The binder covers a largely hydrophobic surface made up of an exposed β-strand and the helices on either side of it. The target is an SGNH hydrolase-type esterase domain-containing protein from Flavobacteriales, and the sequence shown may be a single domain of it.

Target: MTNCLFFGDSITYGVYDGILGGWVDNLKKYCHWRYCNDDSKEVSIFNMGIGGETTEGLIKRFDVEFVARKSPFDNLIFLCYHLIY

Starting 92-residue minibinder: MSLIDLIEAALEIFPASEGITDVSIEDRDGNRFRIKIRLSNGATITLHMSVRYSSDGDERNAIVAVRLSNDDDEDYDEVDEILFEQAQSFPN

Predicted structure:
């Protein structure tokens, strides 16, 4: 099992002006559909976005939230921040 | 693991995801990627990804700095390095 954790701000969270939903949430729906329909490799998508968050916020929560969700095998950690400290 | 597995999932988004009509991937130098996502309204979202790998026993981690852009890429390597440093200050 591969776990993909998307940390970031409002773009990761999926705040939009009437568009088709956040890109992370759409990827999650696709990966779930693919696993249920064609028995593909399981990929778990975690939307960890927080609106308005900066890398200062990431530092405070990364260890606890990553450990709580990590796979003992493969992990992808996406850092999608527009506000850097 | 596999960043390749995530890229494969992104390539297959088209049939299953309303609003995404095309995904293309450019491998720029083995650990930097540009992923272009075309939406049904004609807009294009570009993801600039820089990847660093690590391992701890059987655990394999890929840390990916992701930036969104509406135009041709601007080199933000300095921003990527700041993101990597902050993530590397914690255990994987």

At the start, the binder's strand 4 pairs through backbone hydrogen bonds with target Phe73, Asn75, Ile77 and Leu79. Its helix 1 lies against target Leu27, Tyr30, Leu76 and Phe78, while its helix 2 reaches target Thr55, Ile59 and Phe62.

Nothing here is measured: every structure and outcome is a prediction. Each mutant is made from the incumbent, the best design so far, and compared with it. Substitutions are always in the binder.

## Mutant 1

Problem: What follows from leucine in place of Ala9 (helix 1) and glutamate in place of Leu83 (helix 2)?

Solution: The modelled interaction is about the same, and the starting design stays. Leu9 keeps alanine's contact with target Tyr30 and adds target Leu27 and Arg34. Glu83 gives up target Leu79, however, and binder Leu3 and Leu6 lose some packing. Gains and losses may cancel.

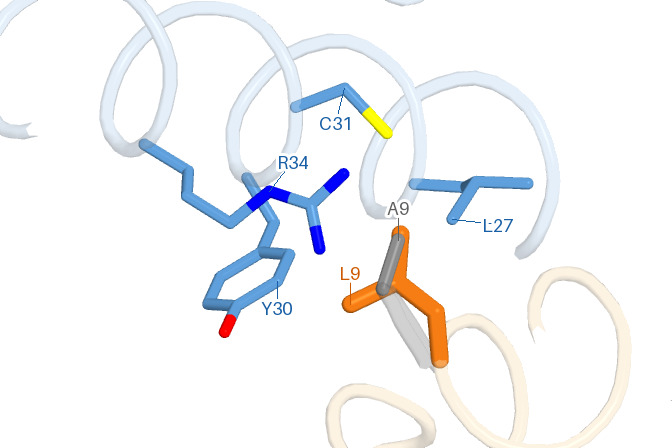
Leucine (orange, new) in place of Ala9 (gray, old), with target Leu27, Tyr30, Cys31 and Arg34 in blue. Dashes in these pictures mark polar contacts in a single prediction; the description keeps to bonds found in a majority of the models.

## Mutant 2

Problem: What does valine in place of Phe90 do in helix 2?

Solution: It is expected to make little difference and is not kept. The ring rests on target Ile59, Phe62 and Asp63, whereas valine finds no lasting partner. The contacts do not explain why this loss is tolerated.

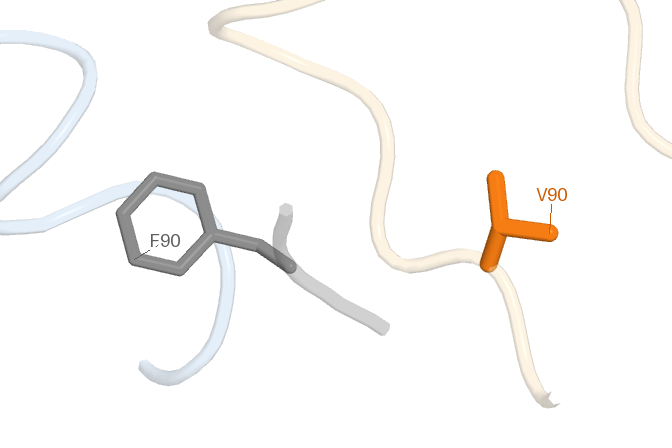
Valine in place of Phe90, with the old binder overlaid on the new pose.

## Mutant 3

Problem: How does the binder fare with valine in place of Ile13 (helix 1), methionine in place of Ser17 (loop), asparagine in place of Asp56 (strand 3) and leucine in place of Glu74 (loop)?

Solution: The modelled interaction gets stronger, and all four are carried forward. Val13 retains target Leu27 and Tyr30 and adds target Asn26, which Met17, unlike serine, also reaches. Binder positions 56 and 74 have no stable contact before or after. The new packing may be responsible, but no substitution is tested alone.

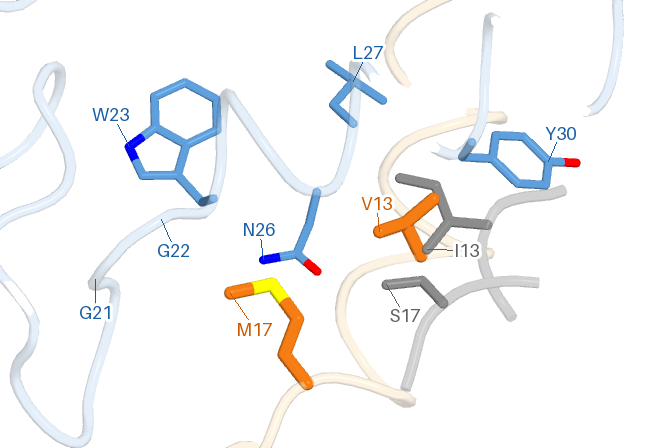
Valine in place of Ile13 and methionine in place of Ser17, near target Trp23, Asn26, Leu27 and Tyr30.

## Mutant 4

Problem: What is the effect of aspartate in place of Leu3, early in helix 1?

Solution: It is expected to hurt, so the incumbent stands. Leucine sits against target Phe78, while aspartate holds nothing steadily. The binder shifts, losing further contacts with target Phe78 and Tyr30. A short, charged side chain probably cannot secure the helix on this nonpolar patch.

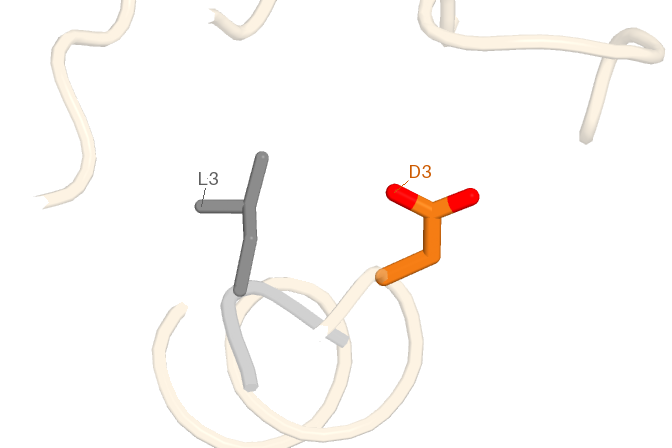
Aspartate in place of Leu3, with the old binder overlaid on the new pose.

## Mutant 5

Problem: What happens with alanine in place of Glu59, on strand 4?

Solution: The modelled interaction gets weaker, and glutamate stays. Its salt bridge to target Lys70 disappears, and alanine only grazes target Asp74. Binder Arg60 also loses its salt bridge to that aspartate and its backbone bond to target Phe73, suggesting that Glu59 steadies this end of the strand.

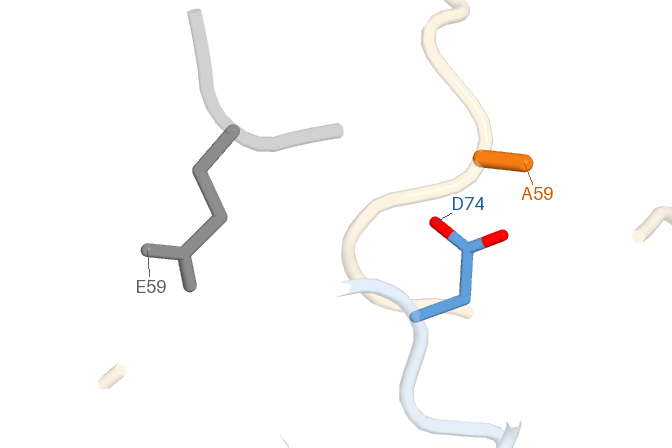
Alanine in place of Glu59 near target Asp74, with the old binder overlaid on the new pose.

## Mutant 6

Problem: How does valine in place of Pro91, at the end of helix 2, compare?

Solution: It is expected to help, and this mutant becomes the incumbent. Proline touches target Asp63, whereas valine meets target Phe62, plausibly a better partner for a nonpolar side chain. Binder Phe90 meanwhile exchanges target Leu58 for Asp63.

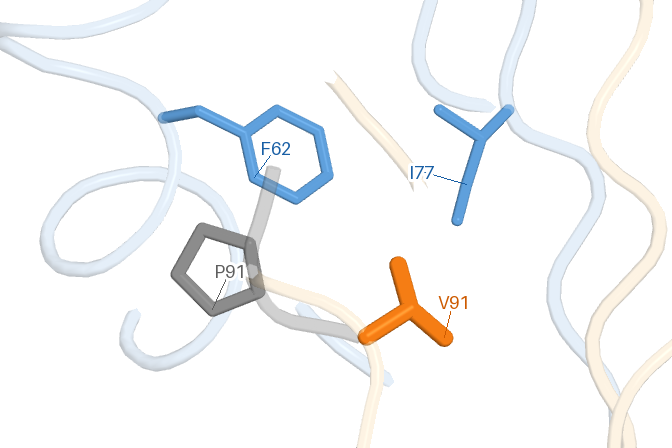
Valine in place of Pro91 near target Phe62 and Ile77, with the old binder overlaid on the new pose.

## Mutant 7

Problem: What comes of aspartate in place of Leu6, in helix 1?

Solution: The modelled interaction gets much weaker, and the mutant is dropped. Leucine nestles among target Cys4, Leu27, Leu76 and Phe78. Aspartate instead forms a salt bridge with target Lys41, the binder shifts, and its Met1 loses contacts. An ion pair apparently cannot repay the loss of this hydrophobic packing.

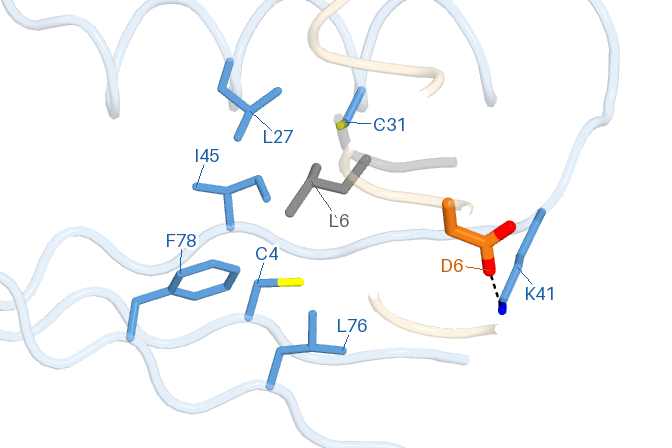
Aspartate in place of Leu6, with target Cys4, Leu27, Lys41, Leu76 and Phe78.

## Mutant 8

Problem: What do tyrosine in place of Val13 (helix 1) and phenylalanine in place of Glu59 (strand 4) do together?

Solution: They are expected to hurt greatly, and neither is kept. In the incumbent, Val13 lies against target Asn26, Leu27 and Tyr30, and Glu59 pairs with target Lys70. The mutant cannot be placed reliably on the target, so its contacts are unknown. Crowding and a lost salt bridge are possible causes.

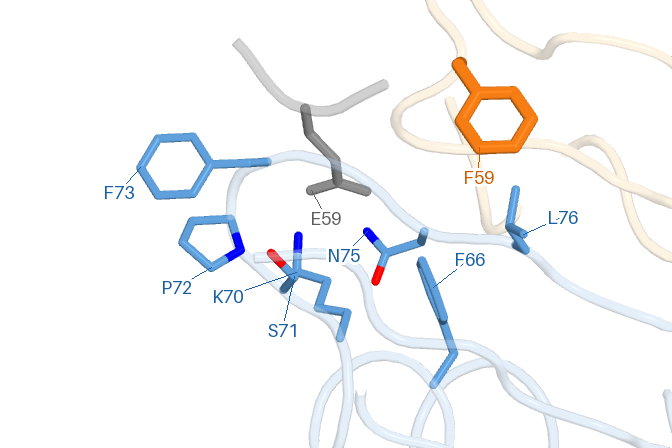
Phenylalanine in place of Glu59, overlaid on the earlier pose near target Phe66, Lys70, Pro72 and Phe73.

## Mutant 9

Problem: What does tyrosine in place of Phe14 bring to helix 1?

Solution: The modelled interaction gets weaker, so phenylalanine remains. Both rings touch target Trp23, and tyrosine adds a hydrogen bond to its backbone and a contact with target Asn26. Nearby contacts are reshuffled, with gains for binder Ala10 and Met17 and losses for binder Met1, Glu12 and Val13. Accommodating the hydroxyl may cost more than its bond returns.

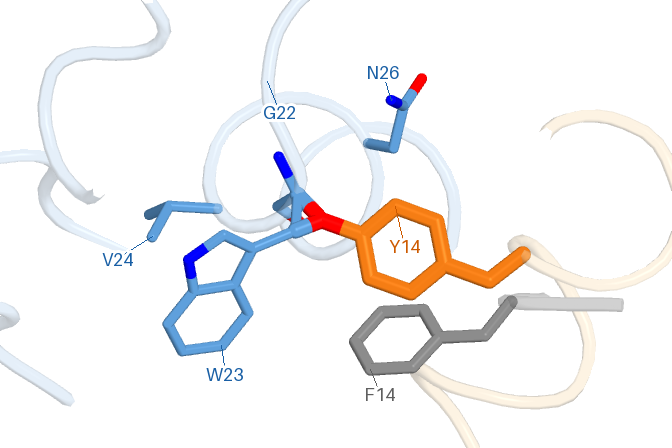
Tyrosine in place of Phe14, with target Gly22, Trp23, Val24 and Asn26.

## Mutant 10

Problem: How do tyrosine in place of the N-terminal Met1 and leucine in place of Glu12 (helix 1) fare?

Solution: The pair is expected to hurt and is set aside. Methionine touches target Thr2 and Val43, with a backbone hydrogen bond to the former, but tyrosine lies against target Lys41 instead. Leu12 only brushes target Tyr30, on which glutamate rests. Either substitution could be responsible.

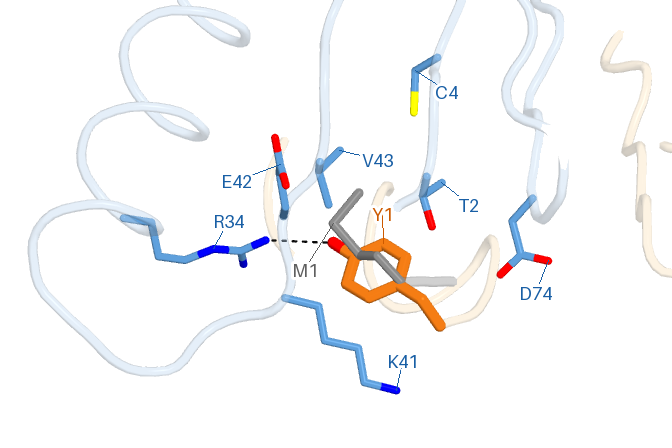
Tyrosine in place of Met1, with target Thr2, Lys41 and Val43.

## Mutant 11

Problem: What follows from phenylalanine in place of Leu68, on strand 4?

Solution: The modelled interaction gets weaker, and the incumbent holds. Leucine contacts target Leu20, while the ring contacts target Ile11. Both pairings are hydrophobic, so the difficulty may lie in the ring's size or shape.

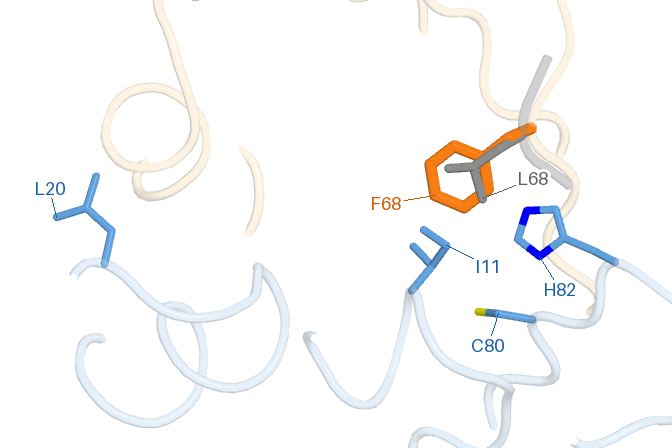
Phenylalanine in place of Leu68, with target Ile11, Leu20, Cys80 and His82.

## Mutant 12

Problem: What does arginine in place of Glu12, a charge reversal in helix 1, do?

Solution: It is expected to hurt and is not adopted. Both side chains lie against target Tyr30, so the contacts offer no explanation. This site may simply prefer an acidic residue.

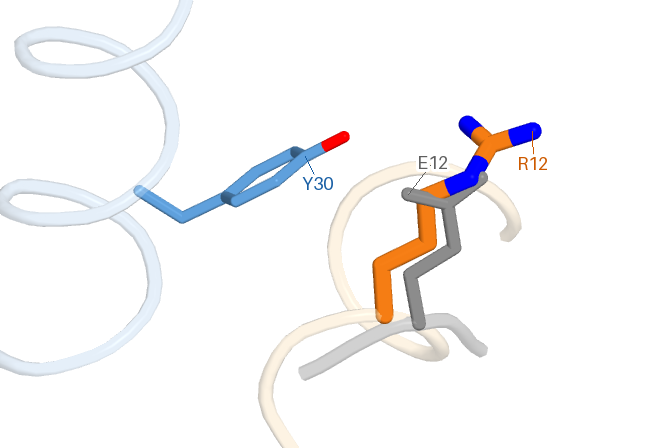
Arginine in place of Glu12, beside target Tyr30.

## Mutant 13

Problem: What happens with phenylalanine in place of Arg67 (strand 4) and isoleucine in place of Leu83 (helix 2)?

Solution: The modelled interaction gets weaker, and both are discarded. Position 67 trades a glancing contact with target Tyr81 for one with target His82. Leu83 reaches target Leu79, Tyr81 and Ile84, but isoleucine keeps only the first, and other helix 2 residues lose target Ile84 and Asp63. Looser helix packing is a plausible cause, though the two effects cannot be separated.

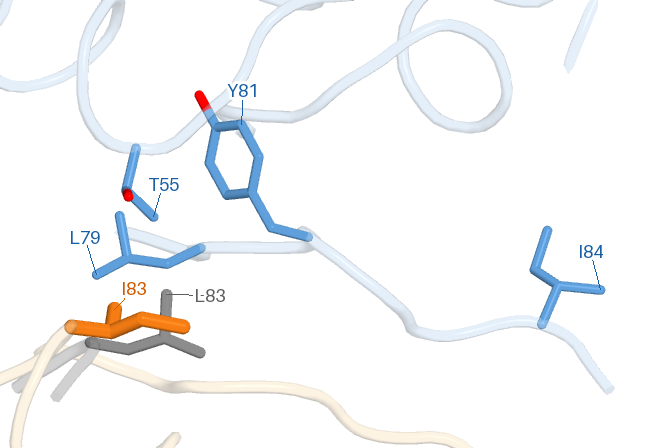
Isoleucine in place of Leu83, with target Thr55, Leu79, Tyr81 and Ile84.

## Mutant 14

Problem: How does arginine in place of Met1, at the N-terminus, compare?

Solution: It is expected to hurt, so methionine stays. Arginine lets go of target Thr2 and Val43, and new contacts from binder Ser2 and Leu3 apparently fail to compensate. Since tyrosine also leaves this spot, it may suit a flexible, nonpolar chain.

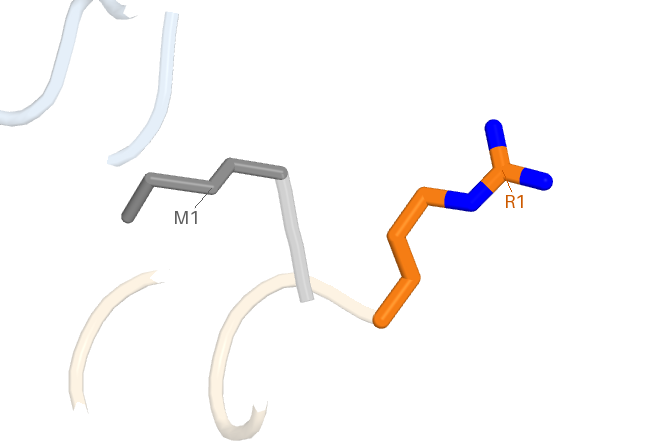
Arginine in place of Met1, with the old binder overlaid on the new pose.

## Mutant 15

Problem: What comes of proline in place of Glu59 and serine in place of Asn61, both on strand 4?

Solution: The modelled interaction gets far weaker, leaving the incumbent unchanged. Proline forfeits the salt bridge to target Lys70. Serine loses asparagine's hydrogen bond to target Asn75 and its packing against target Ile77. Proline may also distort the strand, but neither substitution is isolated.

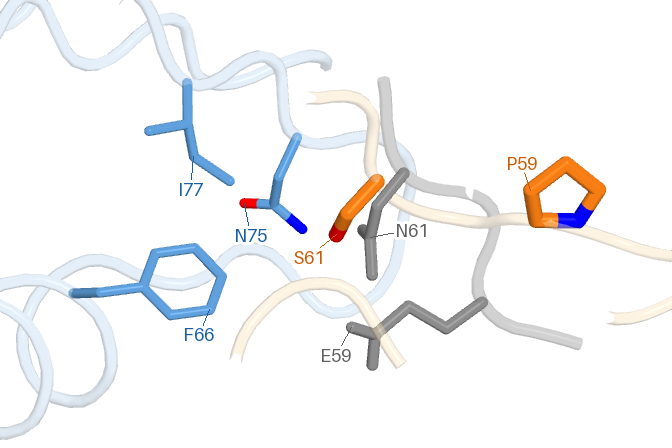
Proline in place of Glu59 and serine in place of Asn61 near target Phe66, Asn75 and Ile77, with the old binder overlaid on the new pose.

## Mutant 16

Problem: What is the effect of methionine in place of Ala10 (helix 1) and valine in place of Ile20 (loop)?

Solution: Together they are expected to help, and both enter the incumbent. Alanine scarcely reaches target Leu27, whereas methionine settles against target Phe6, Leu27 and Phe78. Val20 loses only faint contacts with target Ile19 and Leu20. Elsewhere, binder Val66 gains a backbone bond to target Tyr81, while helix 2 loses packing on target Ile84. Filling hydrophobic space is a likely benefit, although methionine is not tested alone.

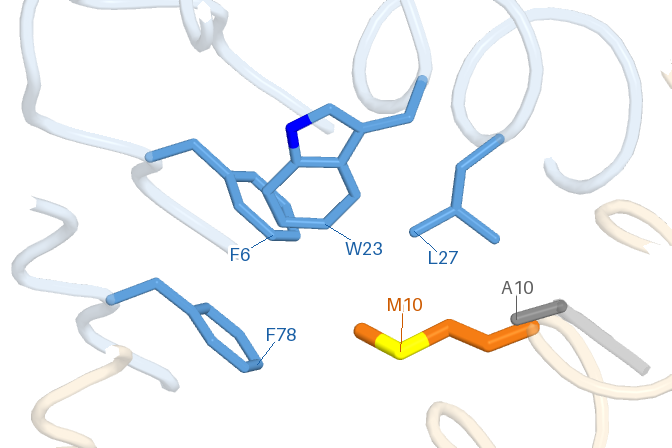
Methionine in place of Ala10, with target Phe6, Trp23, Leu27 and Phe78.

## Mutant 17

Problem: What does isoleucine in place of Leu68 do on strand 4?

Solution: The modelled interaction gets stronger, and isoleucine is carried forward. In the incumbent, Leu68 now touches target His82 and forms backbone bonds with target Tyr81 and Leu83. Isoleucine keeps these and adds target Trp23. Its β-branched shape suits strands and may fit here better than leucine or the bulkier phenylalanine.

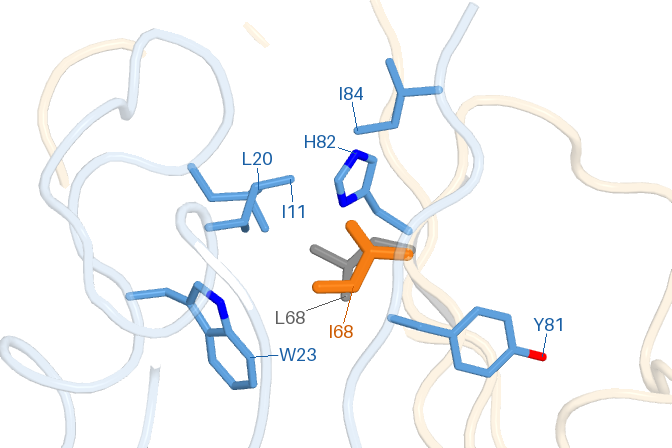
Isoleucine in place of Leu68, with target Trp23, Tyr81 and His82.

## Mutant 18

Problem: What follows from glutamate in place of Asp5, in helix 1?

Solution: The modelled interaction is essentially unchanged, and aspartate stays. It only skims target Arg34, and glutamate has no regular partner, so the position seems peripheral.

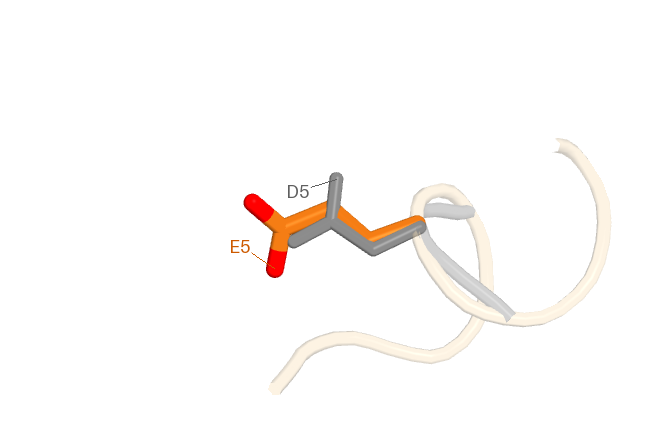
Glutamate in place of Asp5 on the binder.

## The resulting design

Mutant 17 is the best overall, with a modelled interaction far stronger than at the start and a confidently predicted interface. It carries the substitutions to Met10, Val13, Met17, Val20, Asn56, Ile68, Leu74 and Val91.

Final sequence: MSLIDLIEAMLEVFPAMEGVTDVSIEDRDGNRFRIKIRLSNGATITLHMSVRYSSNGDERNAIVAVRISNDDDLDYDEVDEILFEQAQSFVN

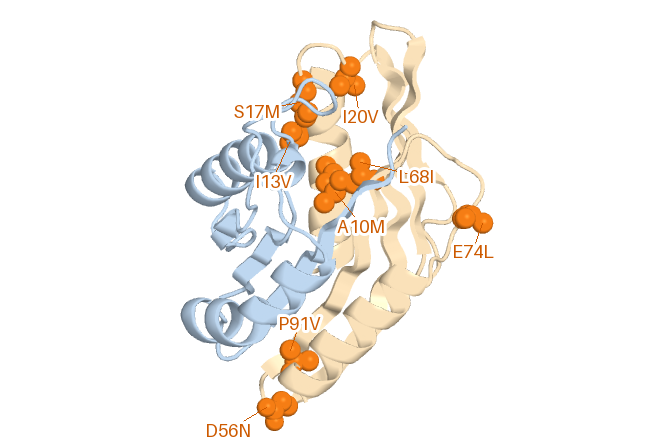
The final complex, with the target pale blue, the binder pale orange and side chains that differ from the start as orange spheres.

## What this target wants

The predictions favor a binder strand paired along the target from Phe73 to Leu83. One end is polar, with binder Glu59, Arg60 and Asn61 meeting target Lys70, Asp74 and Asn75. The other is hydrophobic, with binder Val64 and Val66 on target Phe78 and binder Ile68 on target Trp23.

On one flank, they favor nonpolar side chains at binder positions 1, 3, 6, 10, 13, 14 and 17, covering target Val43, Phe78, Leu27 and Trp23. On the other, they favor binder Leu83 against target Leu79 and Tyr81, and binder Val91 against target Phe62. Binder Phe90 packs there too, though valine is tolerated in the starting design.

The changes predicted to be worth avoiding are a charge at binder positions 1, 3 or 6, loss of Glu59, arginine at 12, tyrosine at 14 and phenylalanine at 68. In these models, a new salt bridge or hydrogen bond does not make up for disturbed hydrophobic packing.